Substitutions in a minibinder against the Nrd1 CID

The target was the CID domain of Saccharomyces cerevisiae Nrd1, which recognizes the C-terminal tail of RNA polymerase II. The site comprised a loop and the neighboring helices, with both hydrophobic and charged side chains.

Target sequence: MQQDDDFQNFVATLESFKDLKSGISGSRIKKLTTYALDHIDIESKIISLIIDYSRLCPDSHKLGSLYIIDSIGRAYLDETRSNSNSSSNKPGTCAHAINTLGEVIQELLSDAIAKSNQDHKEKIRMLLDIWDRSGLFQKSYLNAIRSKCFAMD

Starting binder, 71 residues: PSEAHRLRTEAELRDLRIDLAQAQKQLQDEIDASGGAAPIDVNPDLVGEILILTAAIADLEEYYQRVFVNN

The predicted pose of the binder on its target:
């Protein structure tokens, strides 16, 4: 019962972003992130949903989709660092979740940058700098995006 | 534009401003605990959150002015 209730609550919260003009809600993102941390054993379902949201959301919501990924990804990264247990890359772990995000982040960034207005593109550029400092994704992935998407600004 | 649409937009703005205030307070508390280190060195994730919330608020404030005030 607990996982089914939390999963439906997560899905409903994620779907509610469609009703926001900005596509961004700090409180809803915190709610998503809290559920993700409480239910690491189903990280694959959670990660699949936020990846699909980022792929399918309206152009105006692409920036918000990256912020959702940032929040859950950072929380899982912090979990791997606070828990001295060396992560194996098996399903149901924070390390597996981060690896899954890393496999698709270049696709998601390219899509978001291509579909975002200039103001949102600048915010995505700034987000890449934040990720460089946090270490959420490999620098080579981020540098590839900078080279491809921002070098000719 | 309908009254319901105006009220939903106002509620979204209010919620974003609350979110921003909470993030700013948390960052300031952490800066104080660090002895005044630069925000990006203290908690880059909160800096990123504040940046995105500020952008969302600015976008929605412009939308509100355009749709509900300057029509």
């Amino acid at each position: 019962m607990q996982q089914d209730d939390d999963f439906q609550n997560f899905v409903a919260t994620l779907e509610s972003f469609k009703d926001l003009k900005s596509g961004i809600s700090g409180s809803r993102i915190k709610k998503l992130t809290t559920y993700a941390l409480d239910h690491i054993d189903i990280e694959s379902k959670i990660i699949s949903l936020i990846i699909d949201y980022s792929r399918l959301c309206p152009d105006s919501h692409k920036l918000g989709s990256l912020y959702i990924i940032d929040s859950i990804g950072r929380a899982y990264l912090d979990e791997t660092r606070s828990n001295s247990n060396s992560s194996s890359n098996k399903p149901g772990t924070c390390a597996h979740a981060i690896n899954t995000l890393g496999e698709v982040i270049q696709e998601l960034l390219s899509d978001a940058i291509a579909k975002s207005n200039q103001d949102h593109k600048e915010k995505i550029r700034m987000l890449l700098d934040i990720w460089d400092r946090s270490g959420l994704f490999q620098k080579s992935y981020l540098n590839a995006i900078r080279s491809k998407c921002f070098a000719m600004d | 534009p309908s009254e319901a649409h105006r009220l939903r937009t106002e509620a979204e703005l209010r919620d974003l401003r609350i979110d921003l205030a909470q993030a700013q307070k948390q960052l300031q508390d952490e800066i104080d605990a660090s002895g005044g280190a630069a925000p990006i060195d203290v908690n880059p994730d909160l800096v990123g959150e504040i940046l995105i919330l500020t952008a969302a608020i600015a976008d929605l404030e412009e939308y509100y002015q355009r749709v509900f005030v300057n029509n």

All structures and binding effects here were computed, not measured. Each design was made from, and compared with, the best binder so far, called the template. Substitutions always refer to the binder.

Design 1 was G48→F/A56→V in helix 2, where G48 grazed target I130 and A56 rested on target I24. All told, the variant was predicted to bind far more weakly. No reliable pose emerged. Added bulk may have crowded the interface, but neither substitution could be blamed alone.

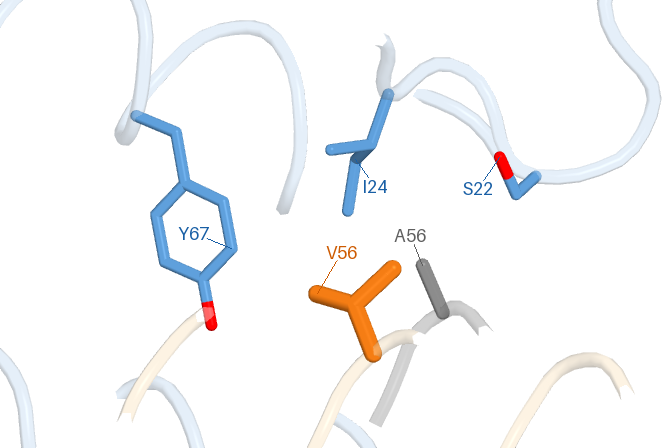
A56→V with target S22, I24 and Y67; the old side chain is gray, the new one orange and target residues blue. Only one of the repeated predictions is pictured each time, with dashes for its possible hydrogen bonds; the description keeps to bonds found in a majority of the models.

Design 2 made A56→T alone, at the same contact with target I24. Modelling placed it about level with the template, which was kept. The pose shifted, and T56 hydrogen-bonded to the backbone of target G26 while binder E12 left target L20 and K21. Gains and losses perhaps cancelled.

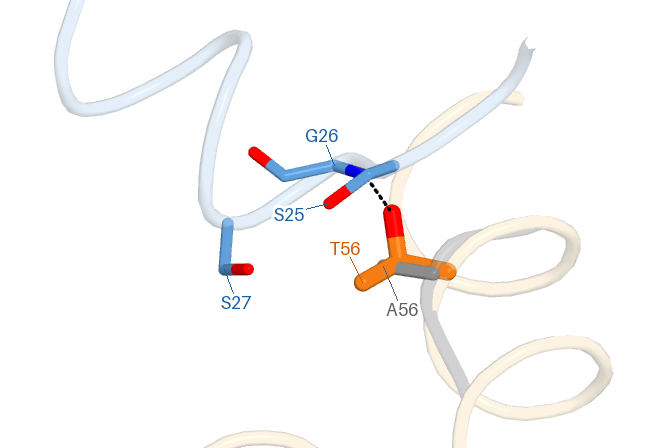
A56→T with target S25, G26 and S27, the old binder overlaid on the new pose.

Design 3, I40→G/A55→D, replaced a loop residue touching target R133 and a helix 2 alanine touching target K123. The pair was predicted to be detrimental to binding. Without a dependable pose, a looser loop and a poorly accommodated charge both remained possible causes.

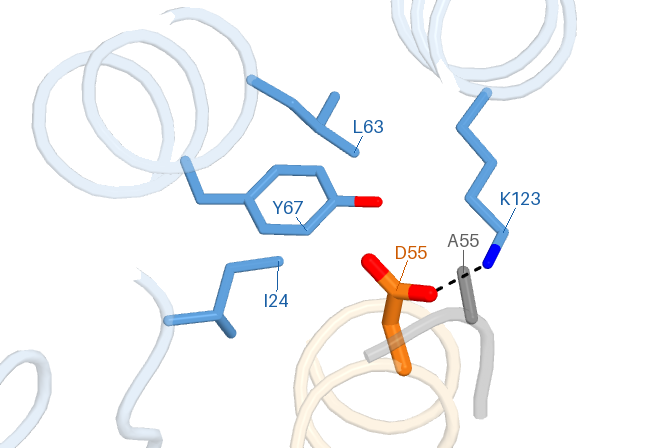
A55→D with target I24, L63, Y67 and K123.

Design 4 was D41→Q/D45→N. Loop residue D41 formed a salt bridge with target R133; D45, in helix 2, formed one with target R74 but lay near target D70 and D78. The variant gained predicted affinity and became the template. Q41 only brushed R133, while N45 hydrogen-bonded to R74. The amide plausibly held the arginine without repelling the nearby acids, though its share of the gain was unknown.

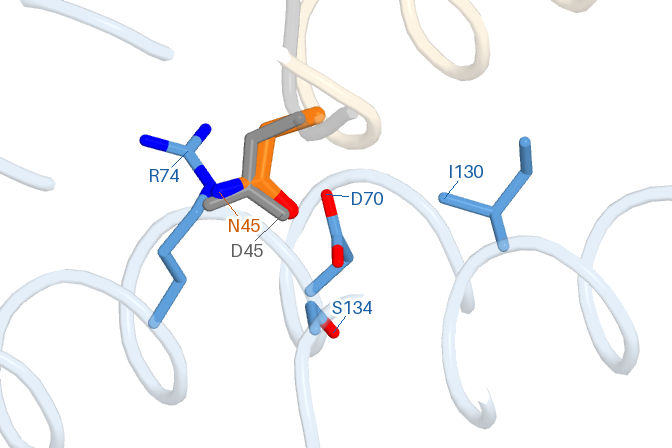
D45→N with target D70, R74, I130 and S134.

Design 5 was L16→Q/E49→F. L16, in helix 1, lay against target I24, and E49, in helix 2, hydrogen-bonded to target Y67. The predicted outcome was a loss of affinity. In a shifted pose, Q16 hydrogen-bonded to target S22 and the I24 backbone, and F49 met target G26 and I29. Binder L51 left target K123 and M126, so lost packing may have outweighed the new contacts.

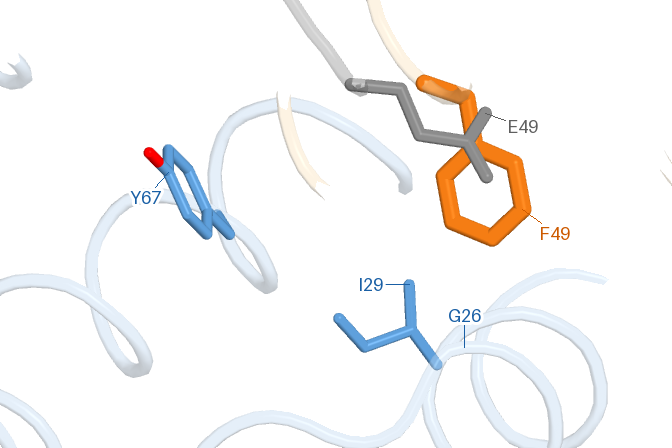
E49→F with target G26, I29 and Y67.

Design 6 tried H5→D at a helix 1 position with no steady target contact. Binding rose, per the model, and the substitution was carried forward. D5 formed a salt bridge with target K21, probably adding attraction at the edge of the interface without disturbing the rest.

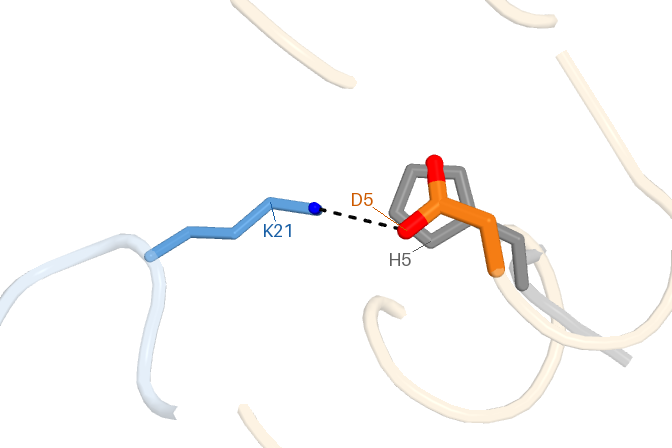
H5→D with target K21.

Design 7 was L16→R/D19→T in helix 1. L16 covered target I24, and D19 hydrogen-bonded to the backbone of target G26. Overall, the variant was expected to bind far more weakly. It could not be placed with confidence. Arginine may have suited the hydrophobic contact poorly, or threonine may have failed to replace a carboxylate at the start of a target helix.

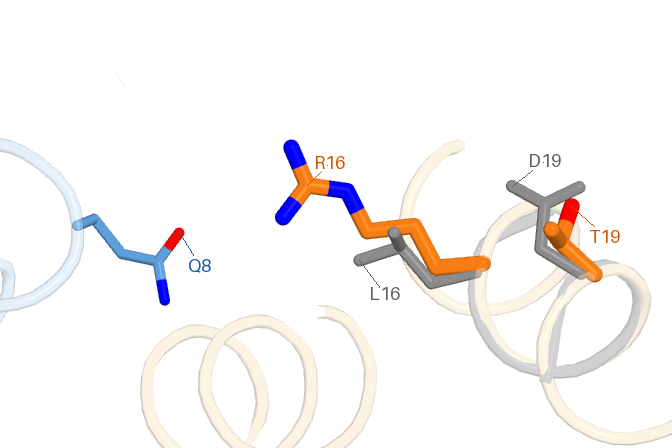
L16→R/D19→T with target Q8, the old binder overlaid on the new pose.

Design 8, Q41→D, reverted a loop residue that had no lasting target contact in the template. The calculation placed it below the template, although the salt bridge to target R133 returned. Binder E12 lost its packing on target K21, but the contacts gave no clear explanation. An extra salt bridge did not guarantee a better design.

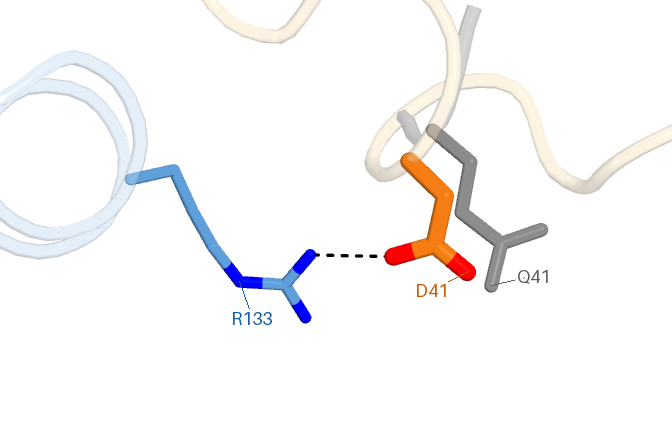
Q41→D with target R133.

Design 9 made A55→D alone, replacing the methyl group against target K123. This was predicted to be strongly detrimental to binding, and no trustworthy pose was found. Despite the nearby lysine, the position probably lay too enclosed to repay the cost of stripping water from a carboxylate.

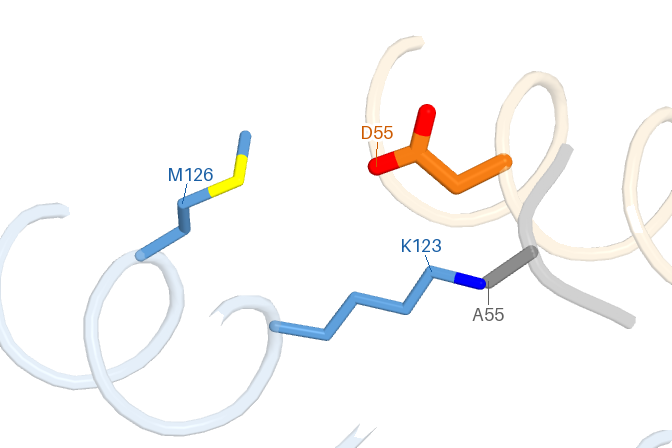
A55→D with target K123 and M126.

Design 10, G48→I/A55→W, enlarged the glycine grazing target I130 and the alanine against target K123. The variant gained a little predicted affinity and became the template. I48 packed against target Y67, D70 and I130, and W55 against target K123 and M126. Binder D59 gained a salt bridge to K123, while binder I40 and P44 left target R133. Fuller hydrophobic packing probably helped, but the credit could not be divided.

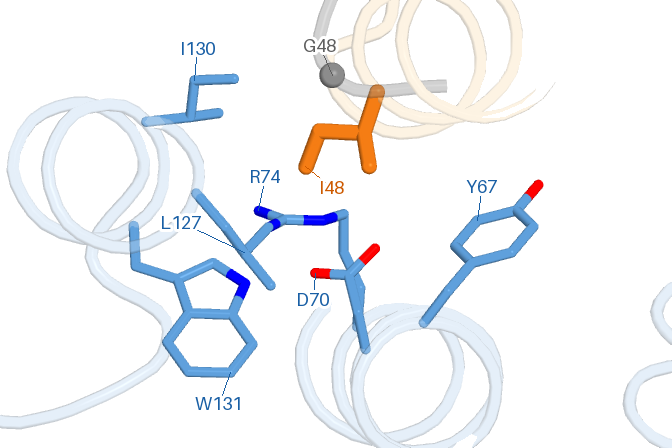
G48→I with target Y67, D70, R74, L127, I130 and W131.

Design 11, D5→H/N45→D, reverted the residue paired with target K21 and the one hydrogen-bonded to target R74. The computed outcome was a loss of affinity. H5 made no stable contact, and D45 bridged to R74 but again approached target D70 and D78. Both lost attraction and renewed repulsion may have contributed.

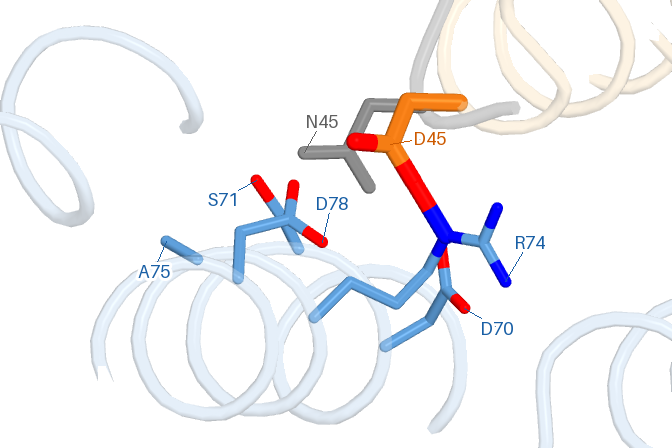
N45→D with target D70, S71, R74, A75 and D78.

Design 12 tried W55→Y, changing the ring lying on target K123 and M126. Binding dropped sharply in the model. Y55 contacted target L63, D119, H120 and K123 and hydrogen-bonded to H120, while binder D59 lost its bonds to H120 and K123. Those losses, or the smaller and more polar ring, may have been responsible.

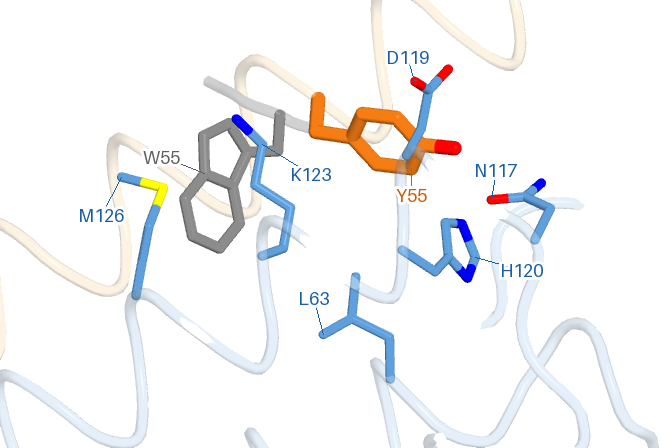
W55→Y with target L63, N117, D119, H120, K123 and M126.

Design 13 was T9→Y in helix 1, where threonine just reached target K21. On balance, the variant was predicted to bind about the same, and the template stayed. Y9 lay against K21, but binder D5 lost its salt bridge there and binder L16 left target I24, suggesting an even trade.

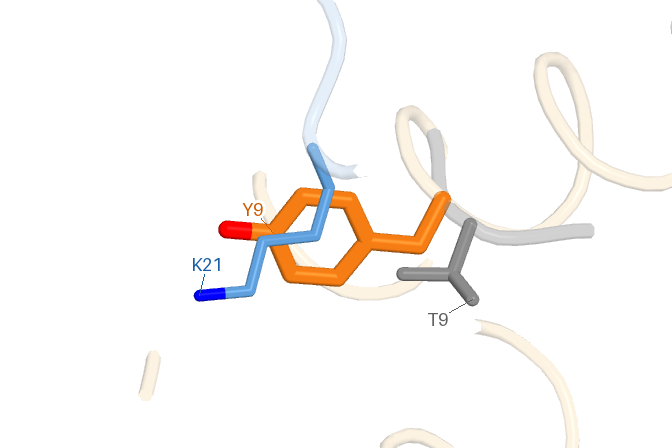
T9→Y with target K21.

Design 14 was D19→Q/E49→L. D19 hydrogen-bonded to the backbone of target G26 and S27, and E49 leaned on target Y67. Modelling placed the variant far below the template. L49 still touched Y67 and Q19 still touched G26, but the backbone bonds disappeared. Aspartate is well suited to capping exposed amides at the start of a helix, so its removal was a plausible cause, though not an isolated one.

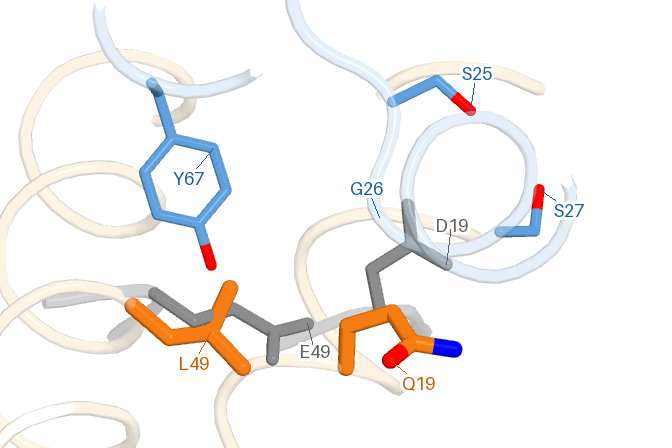
D19→Q/E49→L with target S25, G26, S27 and Y67.

Design 15 was P44→D/W55→Y in helix 2. P44 had no persistent contact, and W55 covered target K123 and M126. The pair was predicted to weaken binding. D44 bridged to target R133 and Y55 kept both of tryptophan's partners, but binder L16 and I52 left target I24, and binder D5 lost its bridge to target K21. The smaller ring may have seated the binder less well, although D44 could also have contributed.

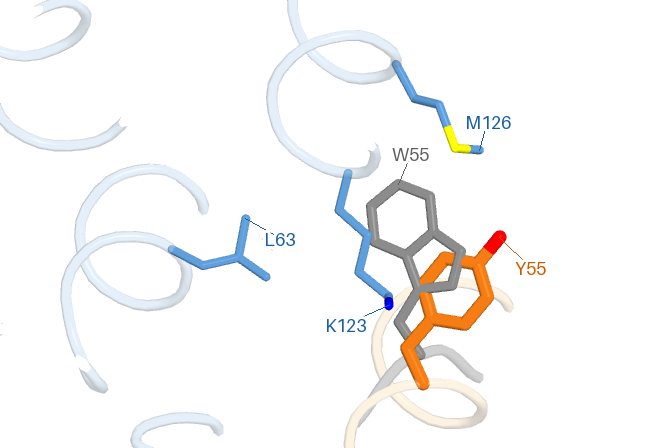
W55→Y with target L63, K123 and M126.

Design 16, N45→Y/E49→M, replaced the residues contacting target R74 and Y67, respectively. The variant lost predicted affinity. Y45 hydrogen-bonded to target S71 instead, M49 moved to target G26 and I29, and binder D59 lost its bond to target H120. The new partners apparently did not make up for the old.

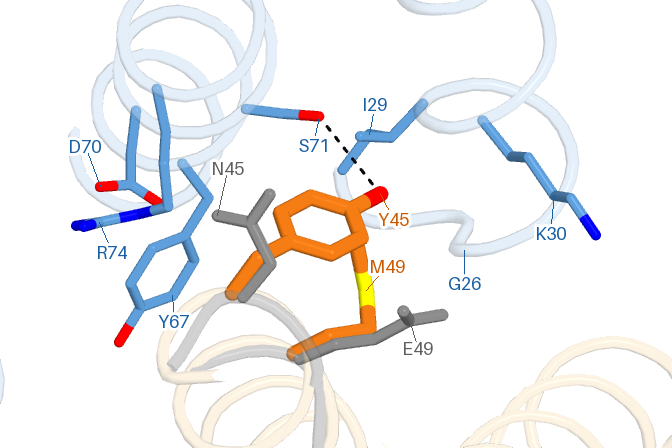
N45→Y/E49→M with target G26, I29, K30, Y67, D70, S71 and R74.

Design 17 was E49→F/L51→W in helix 2, where E49 rested on target Y67 and L51 skimmed target I130. The predicted outcome was lower affinity. F49 touched target G26 and Y67, and W51 reached target K123 and M126. The pose shifted, separating binder L16 from target I24 and binder I52 from target Y67. The two large rings may have displaced existing packing.

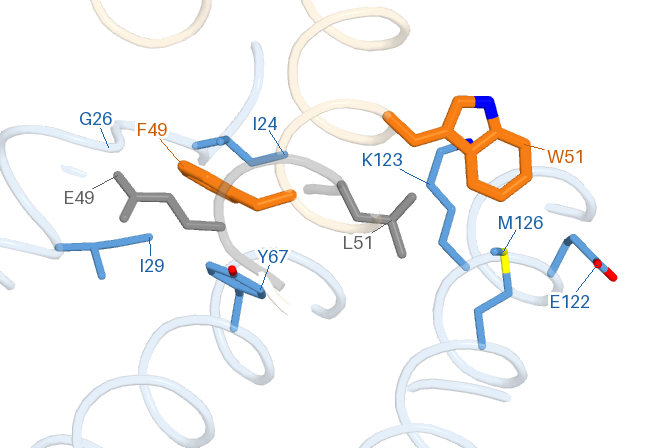
E49→F/L51→W with target I24, G26, I29, Y67, E122, K123 and M126.

The best binder overall was design 10, carrying H5→D/D41→Q/D45→N/G48→I/A55→W. It was predicted to bind far better than the start, with moderate confidence in the modelled interface.

Final sequence: PSEADRLRTEAELRDLRIDLAQAQKQLQDEIDASGGAAPIQVNPNLVIEILILTWAIADLEEYYQRVFVNN

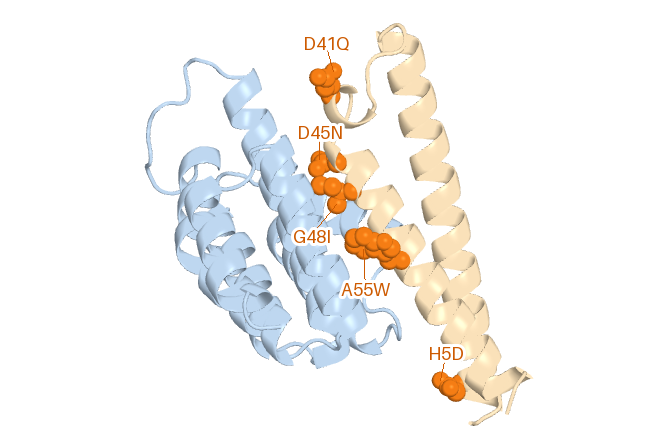
The final complex, with the target pale blue, the binder pale orange and side chains differing from the start as orange spheres.

On binder helix 1, the predictions favored an acid at position 5 for target K21. The best design also kept E12 bonded to the target loop, hydrophobic L16 on target I24, and D19 on the backbone of target G26 and S27, though none of these was changed alone. In the binder loop, glutamine was preferred to aspartate at 41.

On helix 2, they favored a neutral amide at 45 beside target R74 and its acidic neighbors, and isoleucine at 48 together with tryptophan at 55, covering target Y67, I130, K123 and M126. Binder I52 and the small A56 completed the packing on target I24, and binder D59 engaged target H120 and K123. The predictions argued against aspartate or tyrosine at 55, and against every pair of substitutions that replaced L16 or D19 or made position 49 hydrophobic. Salt bridges to target R133 were dispensable.